# Fitting a minibinder to a YbaB/EbfC protein

One phenylalanine stood out at this site. It sat in a loop near the end of the target chain, with hydrophobic side chains from the binder gathered around it. The target was a YbaB/EbfC family nucleoid-associated protein from Flavobacteriaceae, and its partner was a 65-residue minibinder. All the structures and binding outcomes you will meet were computed, and none was measured.

Target sequence: MFGDFMGMMGKLKETQQKIEETKKRLDTVTLSEESADKLIHITITANREIKSIEINDELLKDKEQLEDYLVLYVNKAIAQATKVNETELGAVAKEGMPNIPGMDMFK

Starting binder: GPFEGMGPEERFQAVIRMLVRGEKRQARRNERLAAKTGSKRKRTEYLQGAAINALQAKMLAQLLD

Predicted starting complex, target first:
Amino acid sequence: MFGDFMGMMGKLKETQQKIEETKKRLDTVTLSEESADKLIHITITANREIKSIEINDELLKDKEQLEDYLVLYVNKAIAQATKVNETELGAVAKEGMPNIPGMDMFK
Amino acid sequence: GPFEGMGPEERFQAVIRMLVRGEKRQARRNERLAAKTGSKRKRTEYLQGAAINALQAKMLAQLLD
């Protein structure tokens, strides 16, 4: 329970720092997405920066298949990265600002 | 509900925007109450509430980036 304005502002500033620190840490969180047949492997950060795309030569034989795989697995990698990003940032925000009406909608 | 049919990323963005609008609305309400009261103590409390609401809206908006 926050009993005064300066105490409340101090807690919010601390939370703001935690949000900024978490955003930076997420740059170093690496996630992988790979097709079941292992013909494509994507590495991405939790801030949605693709670090590598590795393609098996077998996939190069069919341009249409390659394009379909890229669309599918790049989007899956982005979705995975987004889920981690939002889970981490949502948790920090919920912990630091628990009294905002509607905050529990992040569940 | 209002978020039905949205993917997880889309839902997160929509929830954050709703929370930001709510905090901005509460800040404006506190500012109006501060302007209406003849009490110096109440004016200070309302303005402090408005400042908290504004900061929380700003911090929530950072999650959209």

That phenylalanine was target Phe106. The binder's first helix lay against it and also reached Thr82 and Glu86 on a target helix. The second helix ran along the target's helical stretch from Phe5 to Lys23 and touched Met97 and Ile100 in a loop. Each design was built on, and compared with, the best so far, which we will call the current lead.

## 1. Leu55Tyr

Let us begin on the second helix, where Leu55Tyr replaced a leucine resting against target Met9 and Leu12. Predicted affinity fell. The binder adopted another pose, with the tyrosine against target Phe2, perhaps because the larger ring did not fit the leucine's space.

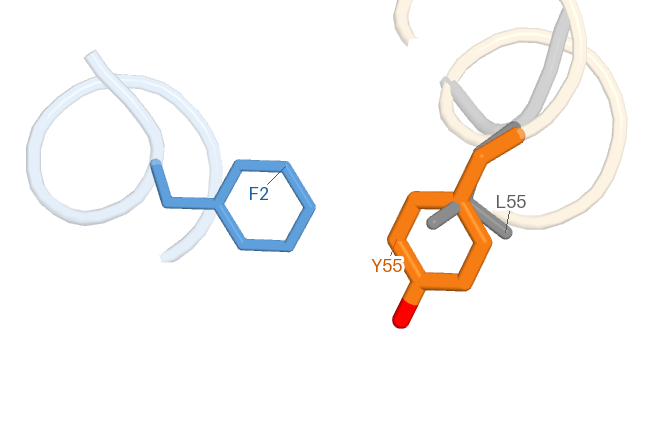
Leu55Tyr near target Phe2, with the old binder laid onto the new pose, the old side chain gray, the new one orange and target residues blue. Only one of the repeated predictions is pictured each time, with dashes for its possible hydrogen bonds; the text goes by what most predictions agree on, which may be fewer bonds.

## 2. Phe12Arg

On the first helix, Phe12Arg removed a ring that touched target Glu86 and Phe106. This edit lowered predicted affinity. The arginine kept both neighbors, adding a salt bridge to Glu86 and a hydrogen bond to its backbone. Those gains apparently could not replace aromatic packing against Phe106.

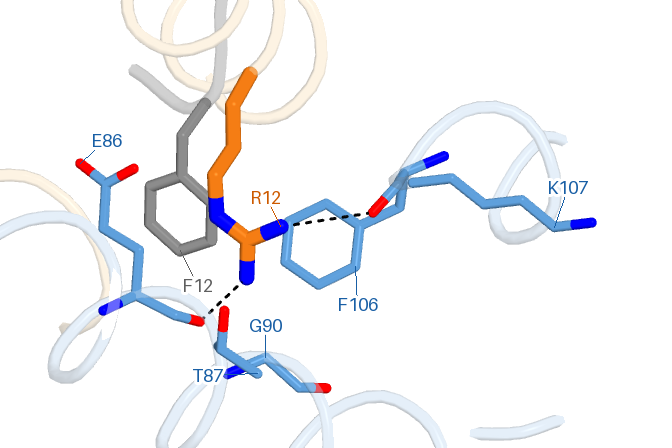
Phe12Arg among target Glu86, Gly90 and Phe106.

## 3. Leu19Ile

Leu19Ile moved the branch point of a first-helix side chain lying against target Gly102 and Phe106. Predicted affinity held steady, and the edit was not kept. The isoleucine also reached target Met103, while binder Leu60 lost target Ile100, so gain and loss may have cancelled.

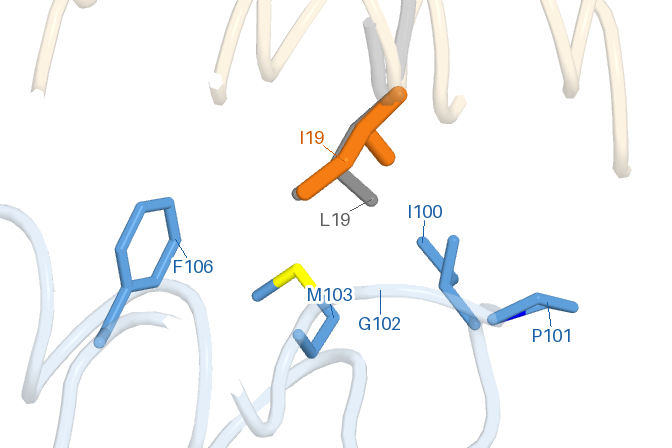
Leu19Ile beside target Gly102, Met103 and Phe106.

## 4. Met18Leu

Next door, Met18Leu shortened a side chain that leaned on target Met105. There was little change in predicted affinity, so the current lead stayed. The leucine found no lasting partner, suggesting that the original contact contributed little.

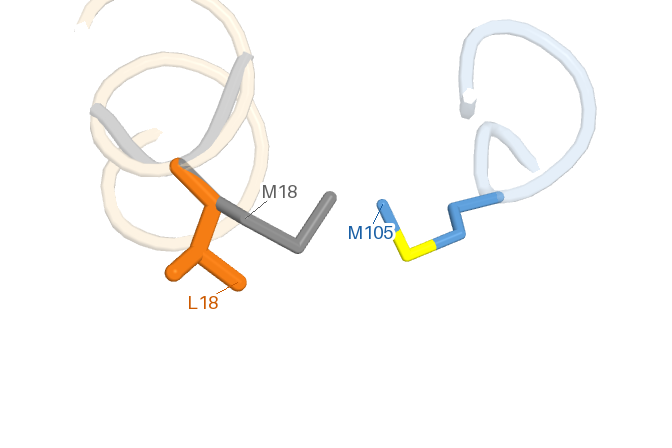
Met18Leu with target Met105.

## 5. Glu9Met

Early in the first helix, Glu9Met put a hydrophobic chain in place of a glutamate touching target Thr82. Predicted affinity fell sharply. The binder sat differently, with the methionine on target Ile19. Losing a polar group here may have favored a competing hydrophobic arrangement.

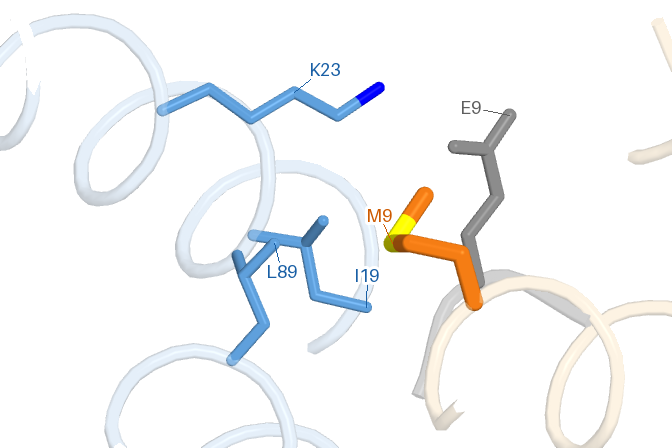
Glu9Met near target Ile19, Lys23 and Leu89, with the old binder overlaid on the new pose.

## 6. Glu9Lys

Glu9Lys reversed the charge of that same neighbor of target Thr82. Predicted affinity stayed about level, and the glutamate remained. The lysine still touched Thr82, although it came near the like charge of target Arg48. A negative charge therefore seemed dispensable here.

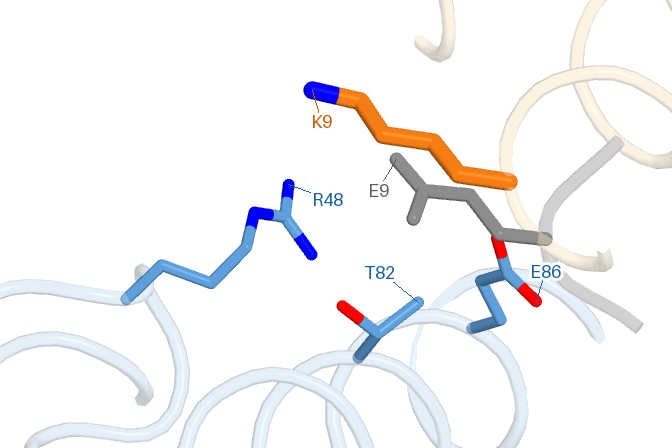
Glu9Lys with target Arg48, Thr82 and Glu86.

## 7. Lys40Pro

Lys40Pro altered a second-helix residue with no persistent target contact. The design matched the current lead in predicted affinity and was set aside. Proline made no lasting contact either. It often disrupts helices, but any local strain apparently mattered little to the interface.

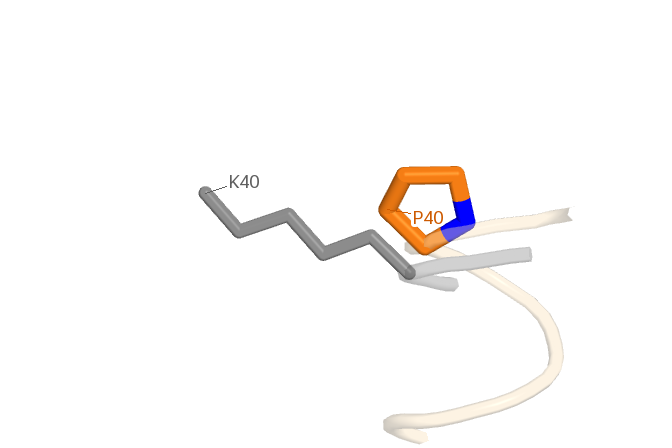
Lys40Pro, with no target residue near enough to draw.

## 8. Glu9His

Glu9His exchanged the glutamate beside target Thr82 for a polar ring. Predicted affinity rose, and this design became the current lead. The histidine kept Thr82, settled against target Glu86 and formed a hydrogen bond with it. Binder Arg11 also gained a hydrogen bond to the backbone of target Met105. A compact donor probably suited the acidic Glu86, which neither glutamate nor lysine had engaged.

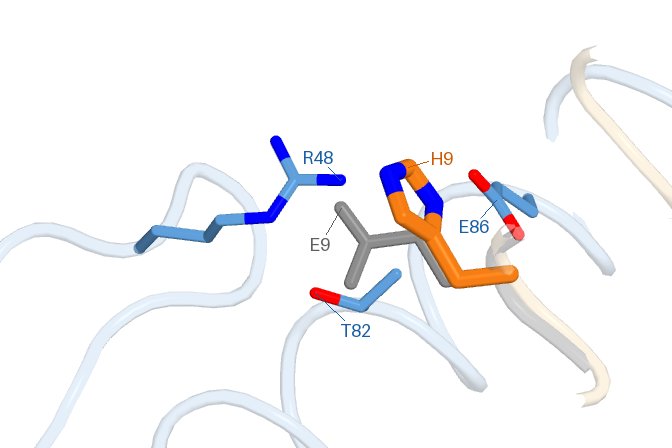
Glu9His with target Arg48, Thr82 and Glu86.

## 9. Leu55Met

With His9 carried forward, Leu55Met swapped the leucine on target Met9 and Leu12 for a flexible, unbranched chain. The fall in predicted affinity was large. As with tyrosine, the pose changed and the new residue met target Phe2. Leucine's shape seemed to matter beyond its hydrophobicity.

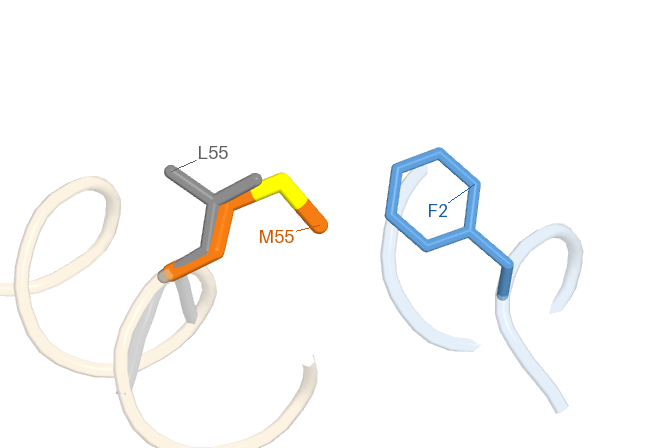
Leu55Met near target Phe2, with the old binder overlaid on the new pose.

## 10. Gln56Ile

One step along the second helix, Gln56Ile replaced a glutamine spanning target Leu12, Met97 and Ile100. Predicted affinity dropped. The isoleucine retained only Leu12, and binder Leu60 lost Ile100 too. The shorter, branched chain probably could not reach across to the target loop.

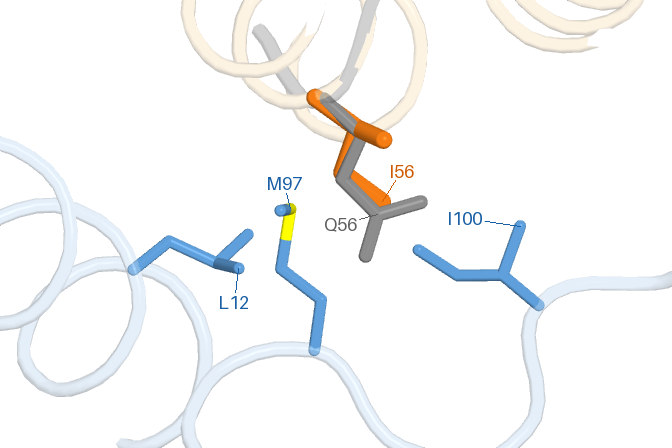
Gln56Ile among target Leu12, Met97 and Ile100.

## 11. Gln56Met

Gln56Met offered a nonpolar chain of similar length where glutamine touched target Leu12, Met97 and Ile100. Here predicted affinity fell steeply. The methionine lay against target Phe2 and Phe5 instead, while binder Arg11 and Met18 lost target Met105 and binder Leu19 lost target Gly102. Those aromatic rings may have drawn the binder out of register.

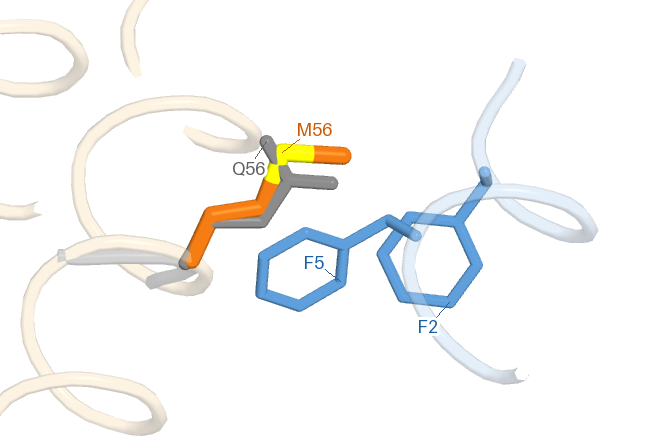
Gln56Met near target Phe2 and Phe5, with the old binder overlaid on the new pose.

## 12. Ile16Leu

Back on the first helix, Ile16Leu substituted an isomer for the isoleucine against target Phe106. Predicted affinity fell far below that of the current lead. The complex rearranged, placing the leucine on target Leu12. The fit around Phe106 may have depended on isoleucine's branching, though the contacts alone did not explain so large an effect.

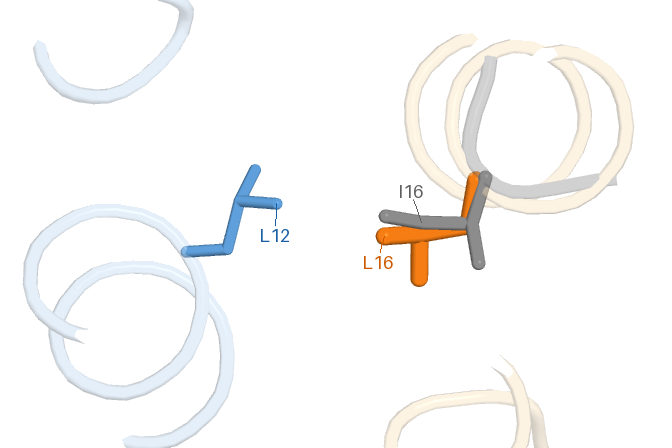
Ile16Leu near target Leu12, with the old binder overlaid on the new pose.

## 13. Pro8Leu

Pro8Leu replaced a first-helix proline that only grazed target Glu86. A large fall in predicted affinity followed. In a different pose, the leucine touched target Ile19, Leu89 and Phe106. Notice that the residue gained partners while the design fared worse, possibly because added hydrophobic surface encouraged a poorer overall fit.

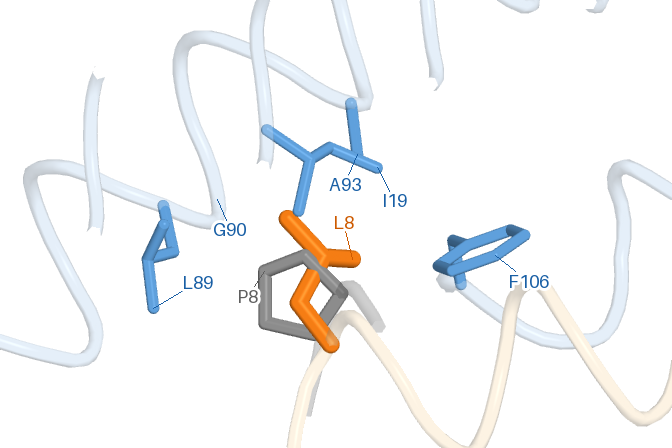
Pro8Leu among target Ile19, Leu89 and Phe106, with the old binder overlaid on the new pose.

## 14. Met59Ile

On the second helix, Met59Ile changed a methionine nestled among target Leu12, Thr15, Gln16 and Met97. The edit raised predicted affinity and joined His9 in the current lead. The isoleucine kept all those neighbors except Thr15, and a salt bridge between binder Asp65 and target Arg48 disappeared. These losses did not explain the rise, but a stiffer side chain may have given up less freedom on binding.

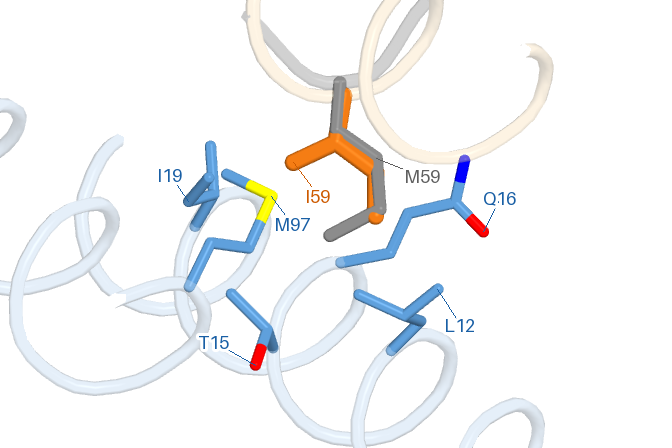
Met59Ile among target Leu12, Thr15, Gln16 and Met97.

## 15. Arg41Lys

Arg41Lys traded one positive residue for another at a second-helix position lacking a stable target partner. Predicted affinity was essentially unchanged, and arginine stayed. The lysine also remained unengaged, as you might expect outside the interface.

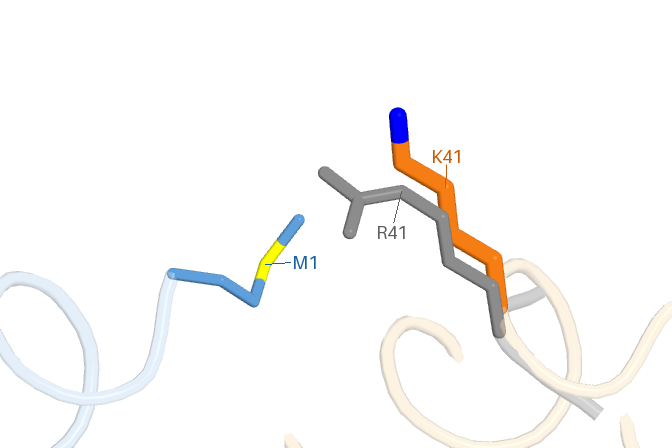
Arg41Lys with target Met1.

## 16. Gln56Trp

Gln56Trp put a bulky ring where glutamine met target Leu12, Met97 and Ile100. Predicted affinity went down. The tryptophan kept those partners and added target Ala93, and binder Gln62 gained target Ile19. However, binder Phe12, Met18 and Leu19 lost target Gly90, Met105 and Gly102, respectively. The extra bulk may have loosened the first helix's fit.

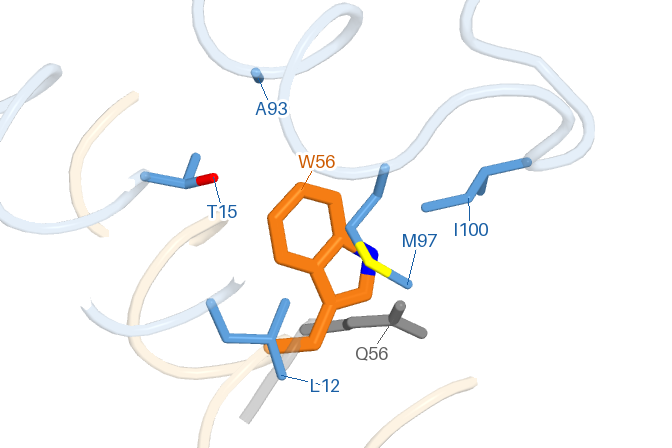
Gln56Trp among target Leu12, Ala93, Met97 and Ile100.

## 17. Gln56Arg

Gln56Arg replaced the same glutamine, against target Leu12, Met97 and Ile100, with a longer, charged chain. Predicted affinity hardly moved, leaving the current lead in place. The arginine preserved those contacts, and binder Gln62 gained target Ile19. Like glutamine, it offered a slender stem and a polar tip, which may be why it was tolerated.

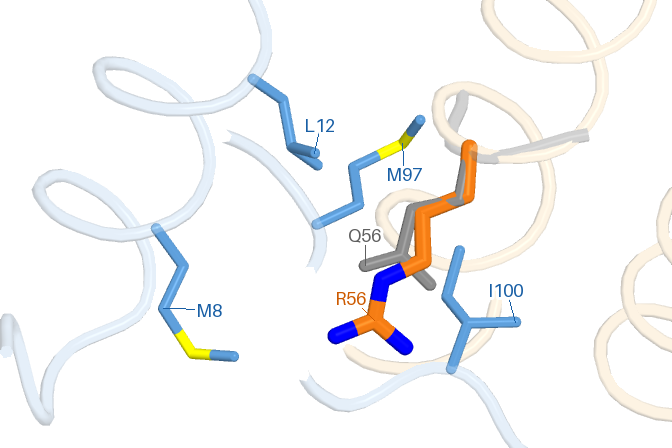
Gln56Arg among target Met8, Leu12, Met97 and Ile100.

## What this target wanted from a binder

The best design overall was Glu9His/Met59Ile. Its predicted affinity was far above that of the start, and its interface was modelled with confidence.

Final binder: GPFEGMGPHERFQAVIRMLVRGEKRQARRNERLAAKTGSKRKRTEYLQGAAINALQAKILAQLLD

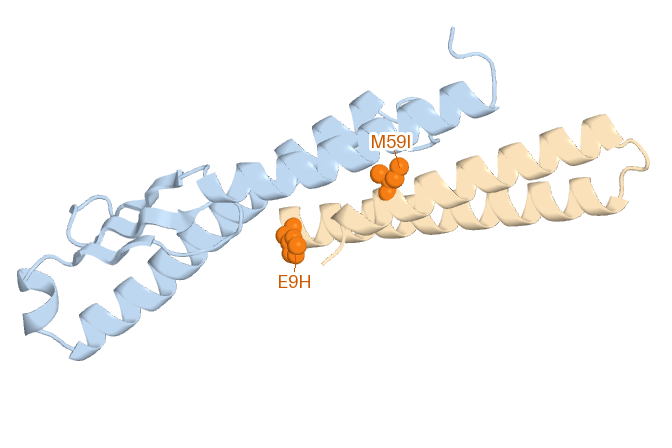
The whole final complex, with the target pale blue, the binder pale orange and the Glu9His/Met59Ile side chains as orange spheres.

On the binder's first helix, the predictions favored a hydrophobic cluster of Phe12, Val15, Ile16 and Leu19 around target Phe106. Position 12 preferred its aromatic ring to arginine, and 16 preferred isoleucine to leucine, whereas 19 accepted either isomer and the contact from 18 appeared optional. Position 9 did best with histidine, able to hydrogen-bond to target Glu86.

On the second helix, they favored leucine at 55 against target Met9 and Leu12, and isoleucine at 59 against target Leu12, Gln16 and Met97. Position 56 suited glutamine or arginine, polar-tipped chains that spanned from target Leu12 to the loop. Binder Ile52, Leu60 and Leu63 extended this face but were never varied, while the edits at 40 and 41 made little difference.

What the predictions discouraged was reshaping the side chains at 16 and 55, trading the ring at 12 for a charge, and introducing large hydrophobic residues at 8, 9 or 56. This target offered many hydrophobic patches, and even a conservative edit could move the modelled binder into a less favorable pose.